Scientist: The target is a bacterial DUF1801 domain-containing protein: MKQTVLMEKYPIYTIQINKQESLYADVDQIIGYFKEKIEADPVAAYIGEFDHYGHTETLGGEINPDINAAKIVIFCFGQKLPNPQIMAARPRSIGVADMGGHFTVSFLEAPMEAINATLQSWVKGLIRH

The starting minibinder is: NPEPDFDEVESAADEMYFLVVFLEENPDGDPEVRAAARAELRRLFARYGKYLTKRFRRRALAVLA

Co-folded model of the target and the binder:
Amino acid sequence: MKQTVLMEKYPIYTIQINKQESLYADVDQIIGYFKEKIEADPVAAYIGEFDHYGHTETLGGEINPDINAAKIVIFCFGQKLPNPQIMAARPRSIGVADMGGHFTVSFLEAPMEAINATLQSWVKGLIRH
Amino acid sequence: NPEPDFDEVESAADEMYFLVVFLEENPDGDPEVRAAARAELRRLFARYGKYLTKRFRRRALAVLA
């Protein structure tokens, strides 16, 4: 599996996971997996999920025809709200899209390396040995 | 010095991110405002810089140069 930084101005972590290599069958199972990892993490807190596919359909918006499903898990790290400006960077999210033959999983790079390491470890847990 | 807790590091890392972006986007900005931003960034970087990603640490060092 290969992870790359795709946008130099807005660095993201993204990976394509072939469905044959995935421990989970669909977007809902993957979102449930992330919820469990978030809830088990000592410094993370689950907030909710967002069905972006369903949202865009309701608006009558255009959806890339290769996308079959798309959901976002929403969460925070830490327990403090130190100042109001921090809300521009919180909450965090992981996006999961069903692309037919594979899932695409993506999240924004955090400036704190330990956050990126945790998220990459969670994503690796989607993949069979 | 005891190791800072997760919340302390996360807050500092996010604050440094906003300072770096401000300095990068306002190279010809008010000198006093820029000097204050650089001073705060330097203070935070001294204690918390080791917790940043390599890419972001290079950006922080570039605006402090």

Colleague: All structures and binding effects here are computed, and would take experiments to confirm.

Scientist: What do the binder edits Phe6→Tyr, Phe18→Tyr and Tyr51→Leu do together?

Colleague: Predicted affinity is about the same, so the starting design remains our reference, the one each variant is built on and compared with. The pose shifts: in the binder's first helix, Tyr6 keeps target Phe77, Gly78, Met112 and Ile115 but loses Val43, while position 18 lets go of target Ile86 and Ala88. In the second helix, Leu51 keeps the backbone hydrogen bond to target Glu113, which needs no particular side chain.

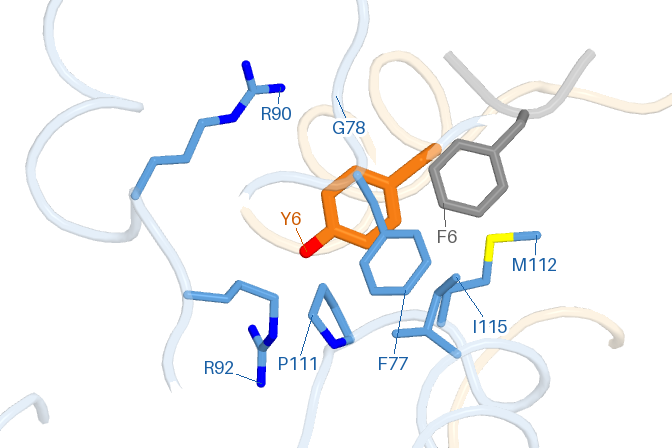
Binder Phe6→Tyr, with the old side chain gray, the new one orange, and target residues including Phe77, Met112 and Ile115 blue. Dashes in these pictures mark polar contacts in a single prediction; some don't hold up in repeat predictions, and the text doesn't count them.

Scientist: What about Phe6→Met with Val9→Arg?

Colleague: Predicted binding is weaker. In the reference, binder Phe6 and Val9 both rest on target Met112. The variant cannot be placed reliably, so its contacts are unknown. Losing the ring or putting a charge beside a hydrophobic patch could each be responsible.

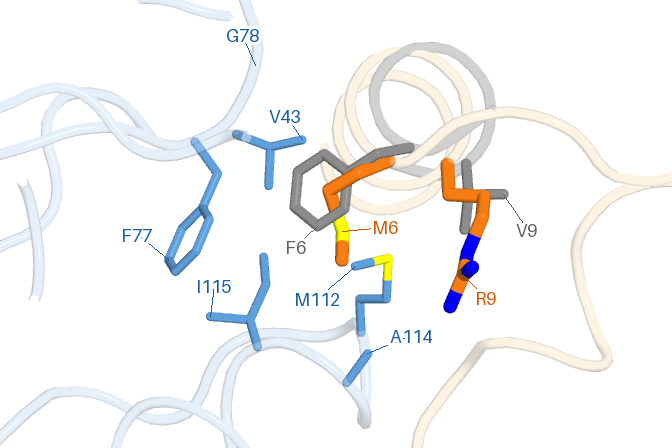
Binder Phe6→Met and Val9→Arg with target Val43, Phe77, Met112 and Ile115.

Scientist: And Thr53→Tyr, in the loop before the binder's third helix?

Colleague: It makes no real difference to predicted affinity. Like threonine, tyrosine touches target Glu113 and bonds backbone to backbone with Pro111. It also reaches target Glu109 and hydrogen-bonds to target Tyr13, but the extra contacts bring no evident benefit, and the edit is dropped.

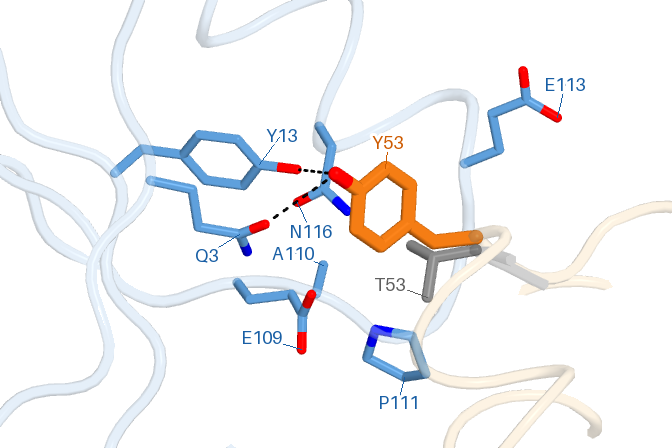
Binder Thr53→Tyr with target Tyr13, Glu109, Pro111 and Glu113.

Scientist: Suppose Thr53→Tyr comes with Tyr51→Lys and Leu52→Tyr.

Colleague: The modelled interface deteriorates. In the reference, this stretch bonds to the backbone of target Pro111 and Glu113, with binder Leu52 only grazing them. No dependable pose emerges for the variant. Since Thr53→Tyr alone is neutral, suspicion falls on the other two edits or the combination.

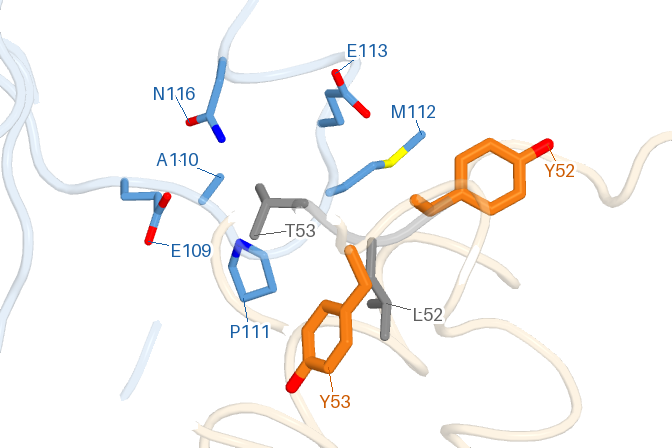
Binder Thr53→Tyr and Leu52→Tyr with target Pro111, Met112 and Glu113.

Scientist: What does reversing a charge in the first helix, Glu10→Lys, do?

Colleague: Predicted binding holds steady, and the reference stands. Binder Glu10 forms a salt bridge with target Arg90. Lysine puts a like charge there instead, and binder Asp14 loses its bridge to target Arg92. Both side chains lie against target Phe77 and Ile115, so that packing may matter more than the charge.

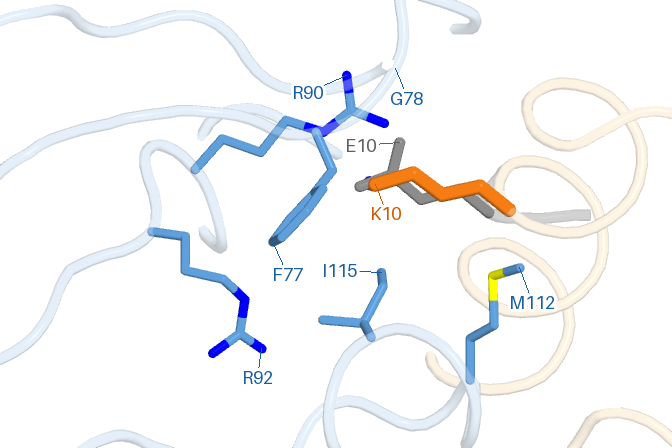
Binder Glu10→Lys with target Phe77, Arg90, Arg92 and Ile115.

Scientist: How does Phe6→Asn fare?

Colleague: Predicted affinity is lower. Binder Phe6 nestles among target Val43, Phe77, Gly78, Met112 and Ile115, whereas the variant's placement is uncertain. A small polar amide is probably a poor substitute for a ring on this largely nonpolar surface.

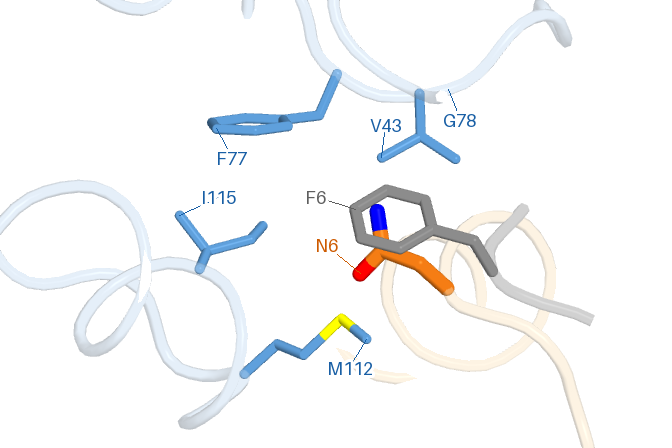
Binder Phe6→Asn, laid onto the reference pose, with target Val43, Phe77, Met112 and Ile115.

Scientist: And Glu10→Gln with Ser11→Asn?

Colleague: Predicted binding is stronger, and this becomes the reference. Binder Gln10 gives up the salt bridge but still touches target Phe77, Arg90 and Ile115, and its amide can donate a hydrogen bond, here to the Phe77 backbone. Binder Asn11 keeps serine's contact with target Pro82 and adds a hydrogen bond to Arg90. Binder Phe18 also picks up target Gln85. The new bonds plausibly help, though neither edit can be credited separately.

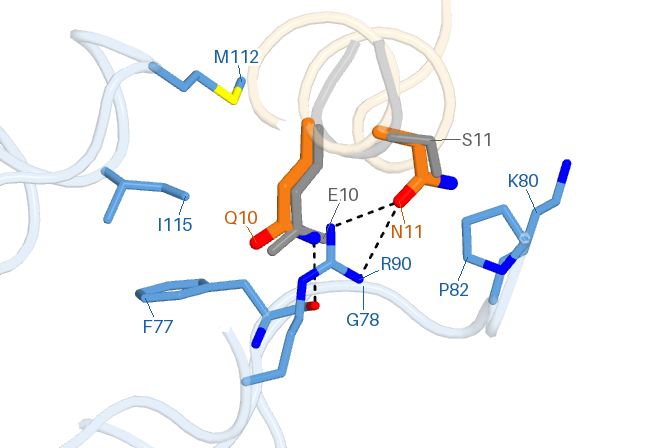
Binder Glu10→Gln and Ser11→Asn with target Phe77, Pro82 and Arg90.

Scientist: What happens with Asp7→Thr?

Colleague: It lowers predicted affinity. From the first helix, binder Asp7 lies along the target loop from Gly78 to Lys80, hydrogen-bonding to the backbone of Gln79 and Lys80. Threonine loses those bonds, and binder Phe6 slips off target Gly78. A short carboxylate seems well suited to accepting bonds from this loop's backbone amides.

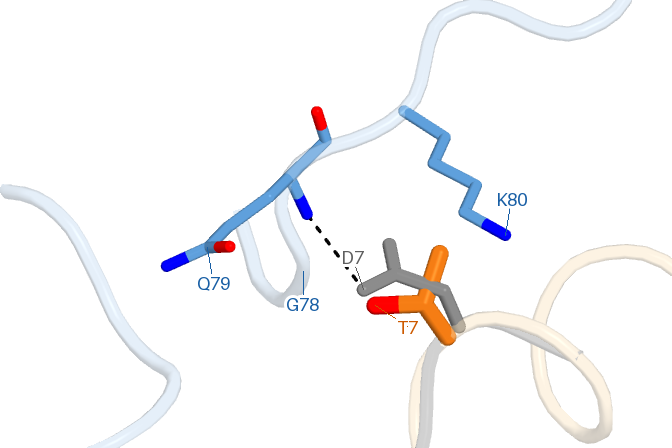
Binder Asp7→Thr with target Gly78, Gln79 and Lys80.

Scientist: How about Phe6→Arg with Asp14→Leu?

Colleague: Predicted binding is far weaker, with no trustworthy pose to inspect. One edit puts a charge where the ring covers a hydrophobic patch. The other removes the carboxylate that pairs with target Arg90 and Arg92. Either could be costly, and their shares cannot be separated.

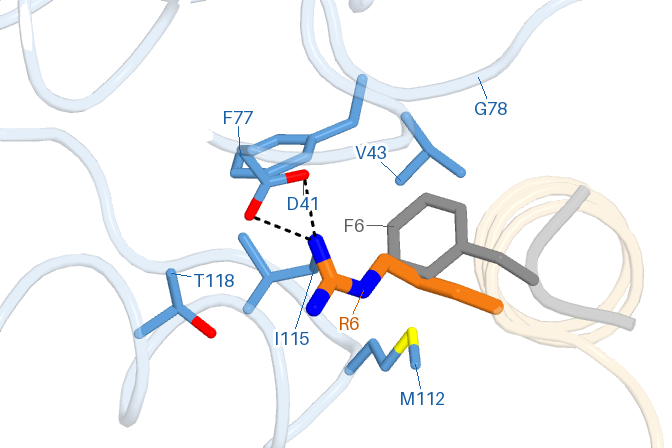
Binder Phe6→Arg with target Val43, Phe77, Met112 and Ile115.

Scientist: And Asn26→Leu, in the loop after the first helix?

Colleague: The modelled interface is about as good as before, so the edit is not kept. Neither side chain makes lasting contact with the target, which probably explains the indifference.

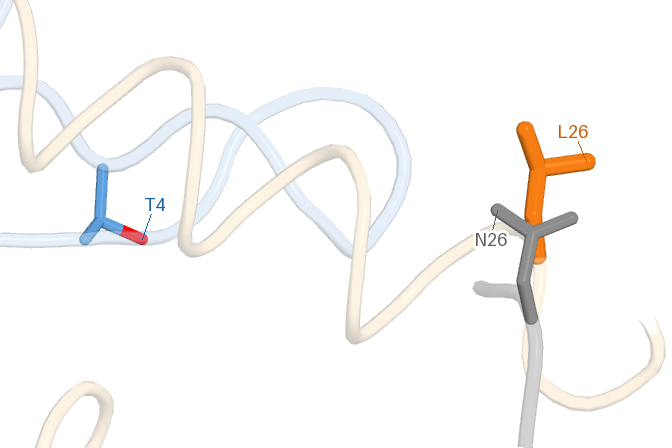
Binder Asn26→Leu with target Thr4.

Scientist: What does Tyr17→Asp do?

Colleague: Predicted affinity is higher, making this the new reference. This first-helix position touches target Pro111 both before and after, so the contacts don't explain why a small acidic side chain outdoes the ring.

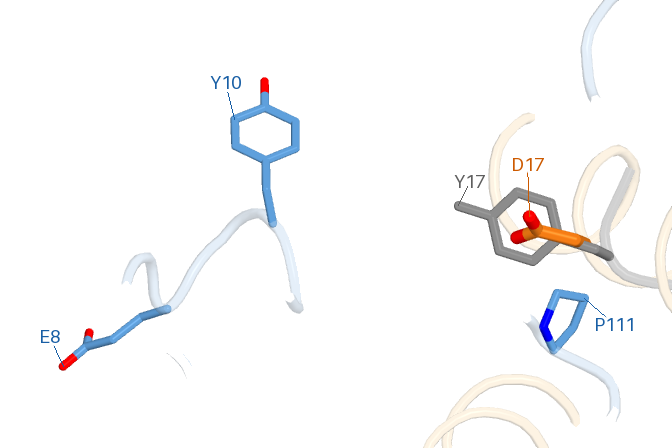
Binder Tyr17→Asp with target Glu8, Tyr10 and Pro111.

Scientist: What about Asp7→Gln, Val9→Ile and Phe18→Ile?

Colleague: Together they weaken predicted binding. Binder Gln7 bonds to the backbone of target Phe77 and Gln79, leaving Lys80. Binder Gln10 trades its bond to target Phe77 for one to Arg90, and binder Phe6 loses target Gly78. Of the isoleucines, Ile9 keeps target Met112, while Ile18 loses target Ile86. The longer side chain at position 7 may unsettle its neighbours, but that edit isn't isolated.

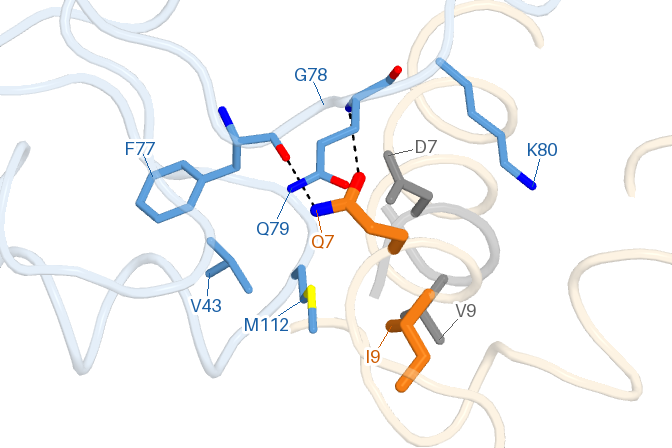
Binder Asp7→Gln and Val9→Ile with target Phe77, Gln79, Lys80 and Met112.

Scientist: And Phe45→Tyr, Leu52→Ile and Thr53→Asn?

Colleague: Predicted affinity hardly moves, and the reference stays. Position 45, in the binder's second helix, has no stable target contact either way. Binder Ile52 only brushes target Pro111, where leucine rests against it, while binder Asn53 adds contact with target Glu109 and hydrogen bonds to the backbone of Ala110 and Pro111. Gains and losses may cancel, or all be minor.

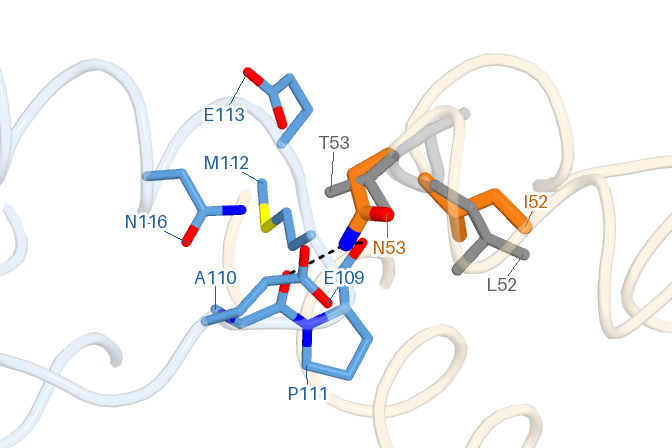
Binder Thr53→Asn and Leu52→Ile with target Glu109, Ala110, Pro111 and Glu113.

Scientist: What comes of Asp7→Tyr?

Colleague: The modelled interface deteriorates sharply. The ring touches target Val43, Phe77, Gln79 and Lys80, but aspartate's hydrogen bonds to the loop are gone, and binder Phe6 again loses target Gly78. Bulk apparently cannot replace that polar fit.

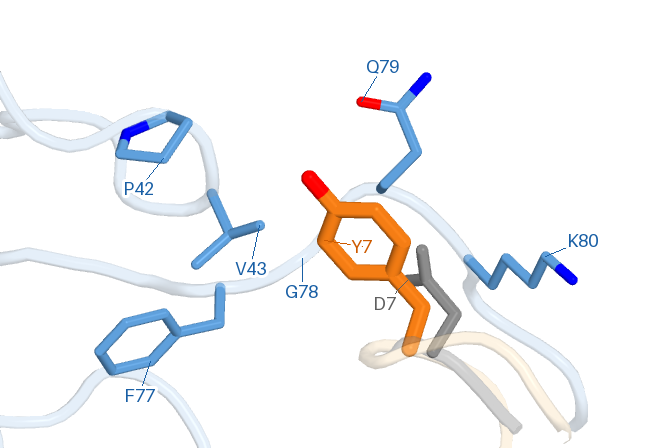
Binder Asp7→Tyr with target Val43, Phe77, Gln79 and Lys80.

Scientist: And Leu52→Ile by itself?

Colleague: Predicted binding is essentially unchanged, so the reference keeps leucine. Both isomers sit against target Pro111 here, and they seem to serve equally well.

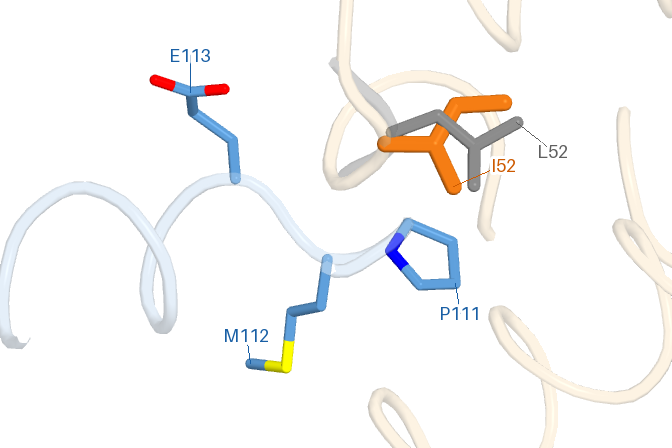
Binder Leu52→Ile with target Pro111, Met112 and Glu113.

Scientist: What about Leu52→Ile and Thr53→Asn with Phe56→Leu?

Colleague: The modelled interface improves, and all three enter the reference. Binder Asn53 keeps the backbone bond to target Pro111, adding contact with Glu109 and a hydrogen bond to the Ala110 backbone. Binder Ile52 only skims the target, while Leu56, in the third helix, rests on target Pro111 as phenylalanine does. The two loop edits are neutral alongside Phe45→Tyr, which hints that Leu56 matters, perhaps by letting the loop settle, but no variant tests it alone.

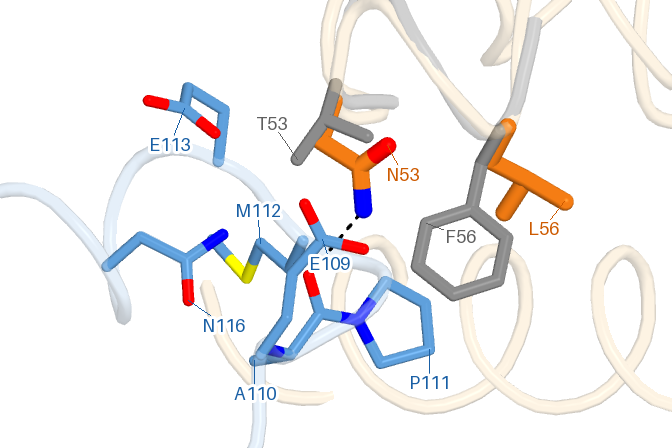
Binder Thr53→Asn and Phe56→Leu with target Glu109, Ala110, Pro111 and Glu113.

Scientist: Which design is best overall?

Colleague: That one, with predicted binding far stronger than at the start. It carries Glu10→Gln, Ser11→Asn, Tyr17→Asp, Leu52→Ile, Thr53→Asn and Phe56→Leu.

Its sequence is: NPEPDFDEVQNAADEMDFLVVFLEENPDGDPEVRAAARAELRRLFARYGKYINKRLRRRALAVLA

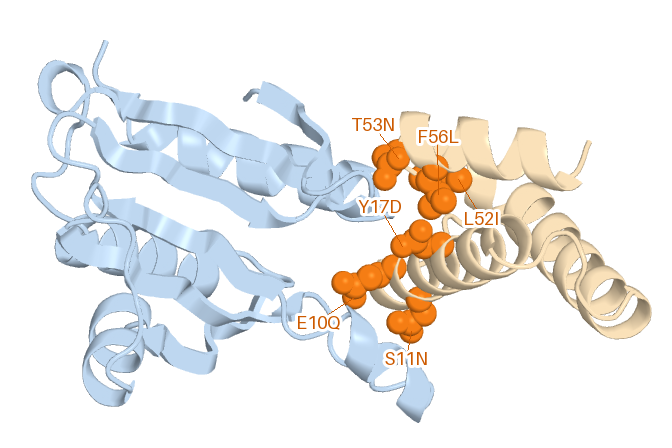
The final complex, with the target pale blue, the binder pale orange and side chains that differ from the start as orange spheres.

Scientist: So what does this target want from a binder?

Colleague: The predictions favor an aromatic ring at binder position 6, against target Phe77, Met112 and Ile115, and aspartate at 7, bonding to the backbone of target Gln79 and Lys80. They favor the amide pair Gln10 and Asn11 near target Phe77 and Arg90, and aspartate over tyrosine at 17. The best design also retains binder Val9 on target Met112, binder Phe18 on target Ile86, and salt bridges from binder Asp14 and Arg55 to target Arg90 and Glu109, respectively.

Along target Glu109 to Glu113, the predictions favor backbone hydrogen bonds from binder positions 51 and 53, with Ile52, Asn53 and Leu56 as a set. They argue against trading the ring at 6 for a small polar side chain or replacing Asp7, and less directly against arginine at 6 or 9, leucine at 14, or Lys51 with Tyr52. Extra contacts alone are no promise of higher predicted affinity.